The target was an HMA domain-containing protein from Micrococcales.

Target sequence: MTTSTFKITGLTCGHCVNAVKEEVGELAGVESAEVELVKGGESTLTIQADRALTKADIAPAIEEAGESYAIVG

Starting minibinder sequence: ESAEARRSRLADRADRAFRRVRRKRRRGEPISAAEVREVFDAMREFMRLPIPAEDPDAPFYEQLIRDFRRHEDELRRLLARLQ

Folding the sequences together gives this model.
């Protein structure tokens, strides 16, 4: 498995984390996703998948999880 | 089950159902009438509960309701076509 790590802004609570984890988990080849929530700041999304993921790969999942969320790193 | 826990669970159910339909619509995937009905059923059940102003998740709950109301007519028309 390969680990990909991203910074996401806009997450405010556990419901936001749940939405991100669920949408990312629907992406092909993703085994797991974990989020370290920083309310109002840059939260860390860590993904275990069968390949290295790019920002472009995860962007649709982040957009579906919430319109106000953004990938910043 | 506490009132807070029930509110949280029903919100997650409603949000998940709504996201599934929105995702399928964006991707051009087929959507069943049952999937659209689940959005209405889950939102109806969730919206019967009060949202205390001091609930730290209130901003999430309020946004979910706003998003649903913004798309409600579109979803009803979709449901009518699928039945």

All structures and binding effects described here were predicted by computation, and none was measured.

The first mutant combined M47→Q in the binder's second helix with D67→N in its third, and was predicted to bind far better than the starting design. Neither position made steady contact with the target before or after. Binder R22 moved its salt bridge from target E67 to E64, but the contacts did not explain so large a gain. Both replacements were carried forward.

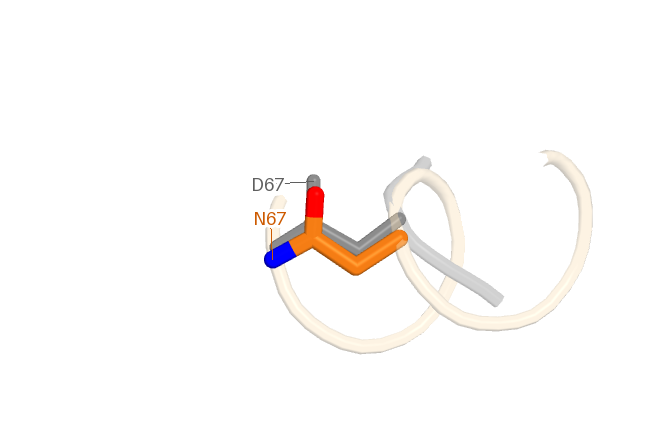
Binder D67→N, with the old side chain in gray and the new in orange; target residues, blue in other close-ups, were too distant to draw. In every panel, a dashed line is a polar contact in that particular model; the text counts only contacts that most of the models share.

P56→D, in a binder loop, and E74→L, in the third helix, were predicted to be tolerated, leaving binding about level with the best design so far. Neither site engaged the target with either side chain, which probably explained the indifference, although binder R19 gained a contact with target A65. The pair was not kept.

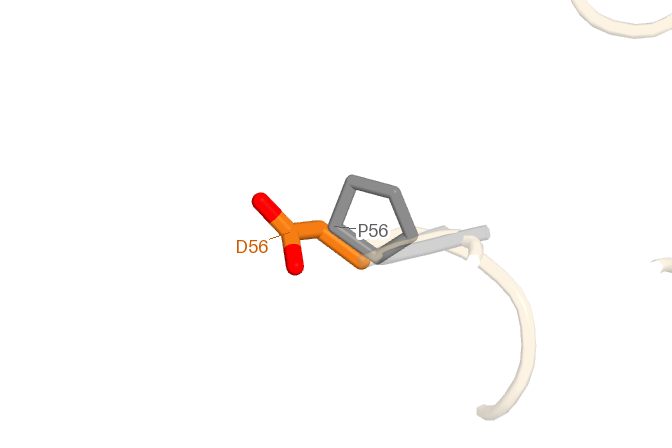
Binder P56→D, with no target residue near enough to be drawn.

In the binder's first helix, R19→M and R23→A were predicted to weaken binding greatly. R19 had formed salt bridges with target E22 and E23 while lying against A19 and E64. Binder R23 had paired with target E23 and touched E26 and E64. The mutant could not be placed reliably on the target, plausibly because neither methionine nor alanine could complement these negative charges.

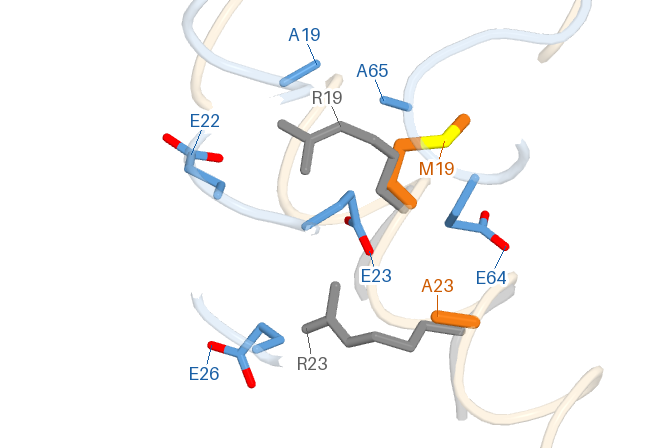
Binder R19→M and R23→A, laid onto the earlier design's pose beside target A19, E22, E23, E26, E64 and A65.

The mutant carrying D15→S in the first helix and Q63→M in the third was expected to be a stronger binder. D15 had only grazed target A19, and serine made no lasting contact, though removing a negative charge may have suited the acidic target. Binder M63, unlike the glutamine, settled its flexible, nonpolar side chain against target loop residues G66 and E67. Binder F60 also reached target C16 and binder R66 paired with target E67, while binder D12 lost a hydrogen bond to target N18. Either replacement could have been responsible, and both were kept.

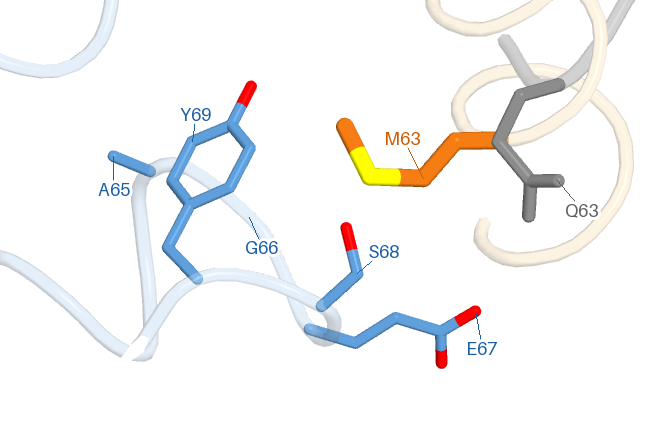
Binder Q63→M beside target A65, G66, E67, S68 and Y69.

R22→Y with R23→S, both in the first helix, was predicted to be severely damaging. The binder's arginines had formed salt bridges with target E64 and E23, respectively, whereas tyrosine found no steady partner and serine only brushed target E64. Binder R27 also lost its hydrogen bond to the backbone of target E26. Neutral hydroxyl groups appeared to be poor substitutes for positive charge here.

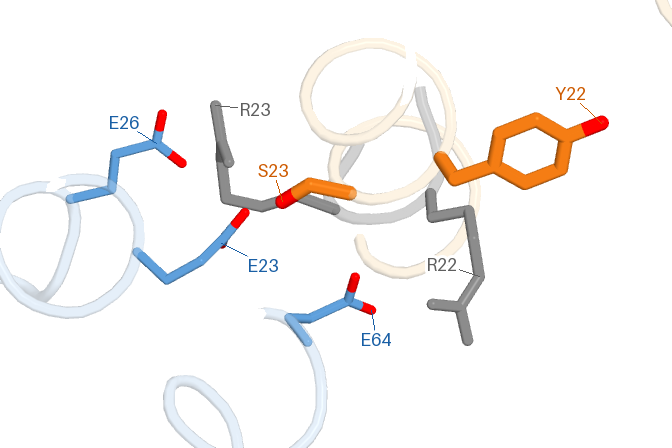
Binder R22→Y and R23→S near target E23, E26 and E64.

With R16→K in the first helix and F60→L in the third, the design was predicted to bind far worse. Binder R16 had paired with target E22, and binder F60 had rested against target C13, H15 and C16. Lysine preserved charge and leucine hydrophobicity, yet no dependable complex emerged. Arginine's reach, phenylalanine's flat ring, or both may have mattered.

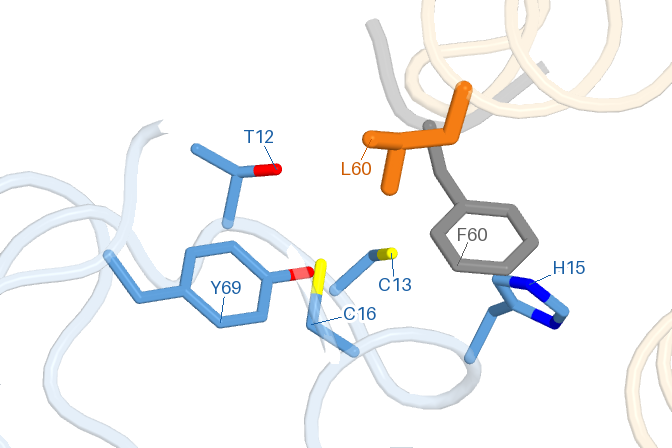
Binder F60→L with target T12, C13, H15, C16 and Y69.

The first-helix replacements R19→Q and R27→F were expected to hurt binding greatly. Glutamine lacked the charge with which binder R19 had engaged target E22 and E23, and a phenylalanine side chain could not reproduce the hydrogen bond from binder R27 to the target E26 backbone. These losses were plausible causes, but the mutant's placement was too uncertain to reveal new contacts.

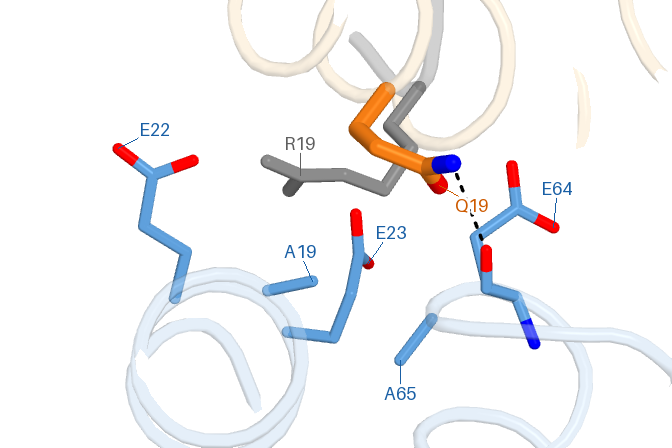
Binder R19→Q with target A19, E22, E23, E64 and A65.

Combining F60→R and N67→D in the third helix gave a mutant expected to be a much weaker binder. A flexible, charged side chain replaced the ring that had covered target C13, H15 and C16, and no reliable binding arrangement was found. Binder N67 had scarcely reached target E67, so losing the ring seemed the likelier cause.

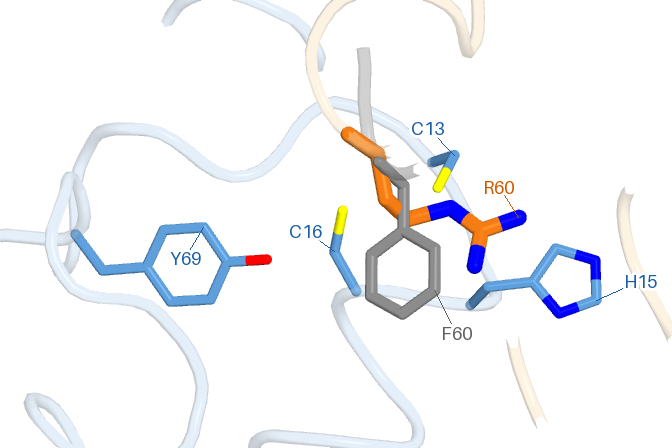
Binder F60→R with target C13, H15, C16 and Y69.

R66→E and N67→D, also in the third helix, were predicted to strengthen binding greatly. Binder position 66 gave up its salt bridge with target E67, while the restored binder D67 lay against that glutamate and hydrogen-bonded to its backbone despite their like charges. Binder R22 exchanged its salt bridge with target E64 for bridges with E63 and E67, binder R26 gained contact with target P60, and binder D12 let go of target H15. The new contacts may have outweighed the local repulsion, although neither replacement could be credited alone. This mutant became the best design so far.

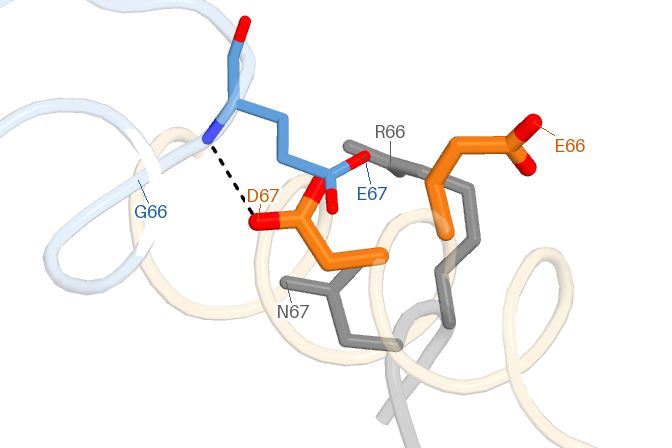
Binder R66→E and N67→D beside target G66 and E67.

The third-helix pair F60→Q and D67→N was predicted to be highly damaging. It exchanged the binder's ring at target C13, H15 and C16 for a polar amide, and altered the residue bonded to the target E67 backbone. The complex could not be modelled with confidence, and either change might have contributed.

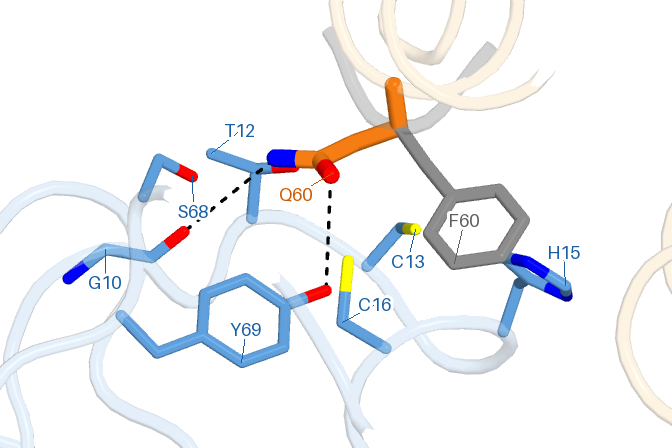
Binder F60→Q with target residues including T12, C13, H15, C16 and Y69.

A mutant with S8→L and R26→W, toward opposite ends of the first helix, was predicted to bind much worse. Leucine still touched target H15 but lacked serine's hydrogen bond. Tryptophan spread over target L27, P60 and E64 but lacked arginine's salt bridge to E64. Binder D57 and Y61 also ceased to rest on target H15. Added nonpolar bulk apparently failed to repay these losses.

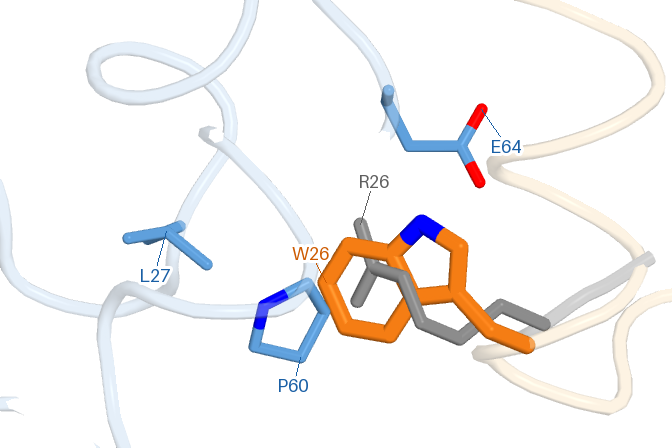
Binder R26→W with target L27, P60 and E64.

R26→K and R27→K, in the first helix, were expected to hurt binding. Binder K26 kept the salt bridge with target E64, added one with E63 and hydrogen-bonded to the P60 backbone. Binder K27 retained the backbone hydrogen bond to target E26 but no longer lay against that residue, and binder R22 lost its bridge with target E63. With gains and losses mixed, the contacts did not clearly account for the decline.

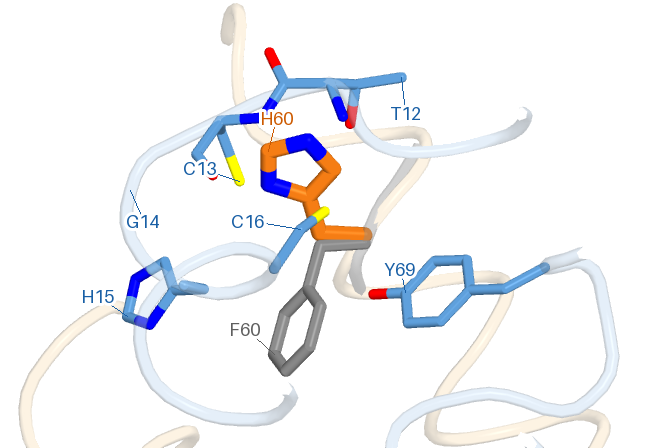
Binder R26→K and R27→K with target E26, L27, P60, E63 and E64.



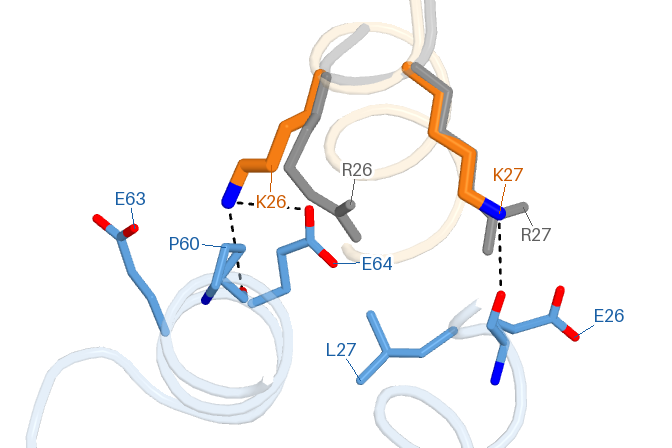
Binder R26→K and R27→K beside target E26, L27, P60, E63 and E64 (the preceding close-up in fact shows binder F60→H, laid onto the earlier design's pose near target C13, H15 and C16).

R19→Y with F60→H, tried just before the lysine pair and on the same design, was predicted to weaken binding sharply. Tyrosine removed the binder's charge facing target E22 and E23, while histidine offered target C13, H15 and C16 a smaller, more polar ring. No trustworthy complex was obtained, and the effects could not be separated.

The first-helix mutant R23→Y, R27→A was expected to be a far weaker binder. Tyrosine lost the salt bridge with target E23 and only skimmed E26 and E64, while alanine lost the hold on target E26. Binder D12 and D57 gained hydrogen bonds to target H15, apparently too little to compensate.

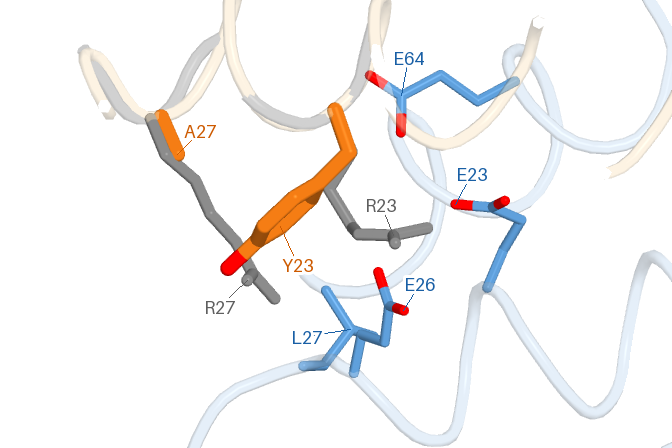
Binder R23→Y and R27→A with target E23, E26, L27 and E64.

R22→N in the first helix and D57→V in the third were predicted to be very damaging. Asparagine hydrogen-bonded to target E64 but lacked arginine's salt bridges with E63 and E67. Valine stayed against target H15 but lost C13, and binder Y61 also left target H15. Both the charged and the cysteine-bearing patches may have suffered.

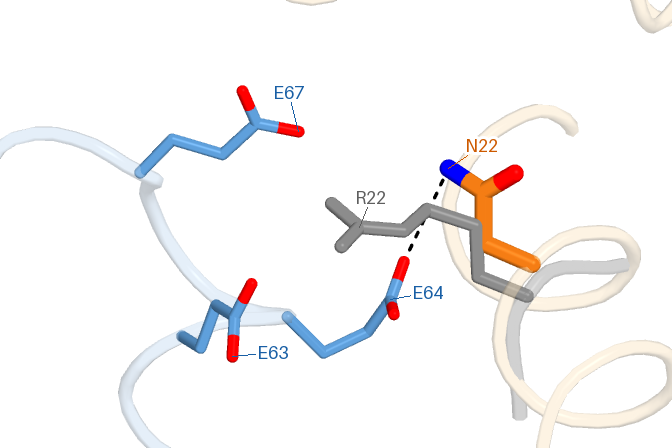
Binder R22→N with target E63, E64 and E67.

With R22→K and R23→Y in the first helix, the design was predicted to bind far worse. Lysine, though positive, lost the bridges with target E63 and E67 and hardly reached E64. Binder Y23 met target E64, with a backbone hydrogen bond, but gave up the bridge with target E23. Charge alone seemed insufficient to preserve the contacts of binder position 22.

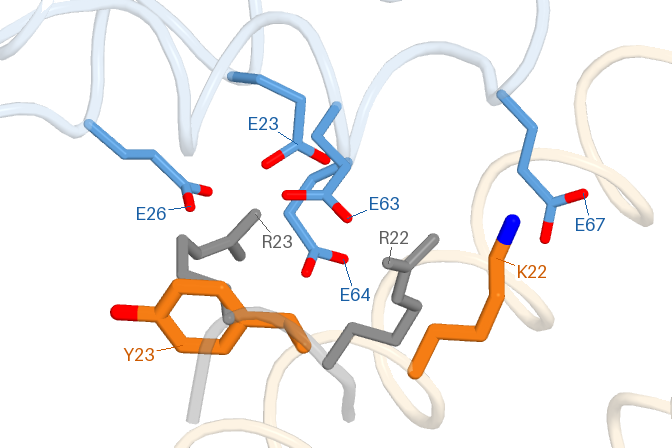
Binder R22→K and R23→Y with target E23, E26, E63, E64 and E67.

D57→N and F60→S, in the third helix, were expected to hurt binding severely. Both original binder residues had lain against target C13 and H15, with the ring also covering C16. Serine was probably too small and polar for that role, though the mutant's uncertain placement left the cause unresolved.

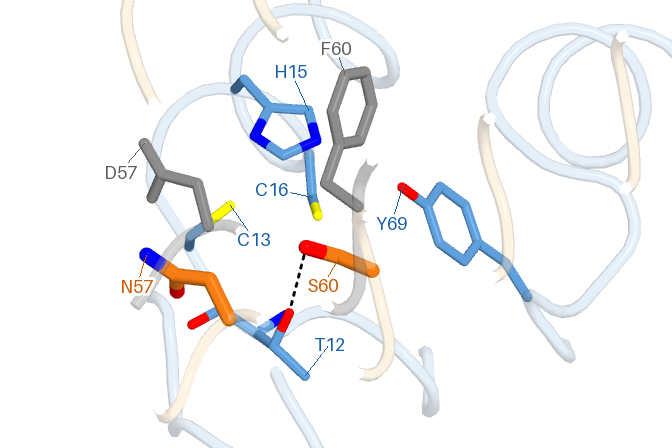
Binder D57→N and F60→S with target T12, C13, H15, C16 and Y69.

The best design overall carried D15→S, M47→Q, Q63→M and R66→E, with position 67 back at aspartate. It was predicted to bind far better than the starting design, through a confidently modelled interface.

Final sequence: ESAEARRSRLADRASRAFRRVRRKRRRGEPISAAEVREVFDAMREFQRLPIPAEDPDAPFYEMLIEDFRRHEDELRRLLARLQ

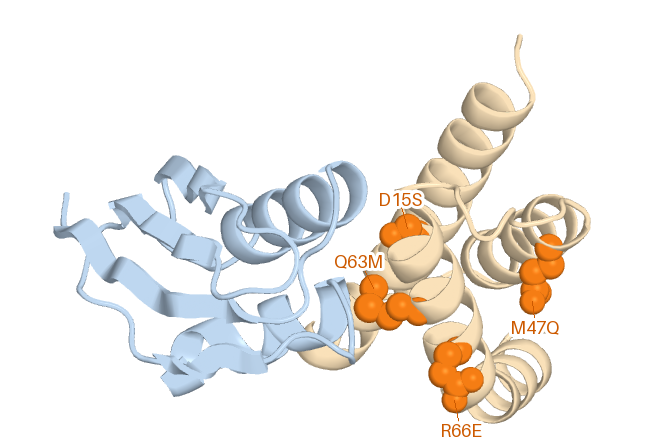
The whole final complex, with the target in pale blue, the binder in pale orange and side chains differing from the start as orange spheres.

The predictions favored a binder with long, positive side chains along its first helix: R16, R19 and R23 toward target E22 and E23, R22 and R26 toward target E63, E64 and E67, and R27 toward the target E26 backbone. They also favored phenylalanine at binder position 60 against target C13, H15 and C16, with binder S8, D57 and Y61 gathered around that histidine. At the target loop from G66 to Y69, the preferred design offered a nonpolar M63 and a hydrogen-bonding D67, with binder R70 and H71 also engaging target E67. Because replacements came in pairs, these individual preferences remained inferences. The predictions argued against exchanging the interface arginines for neutral residues, aromatic rings or even lysine, and most consistently against altering binder R19 or F60, since no mutant that did so yielded a reliable complex.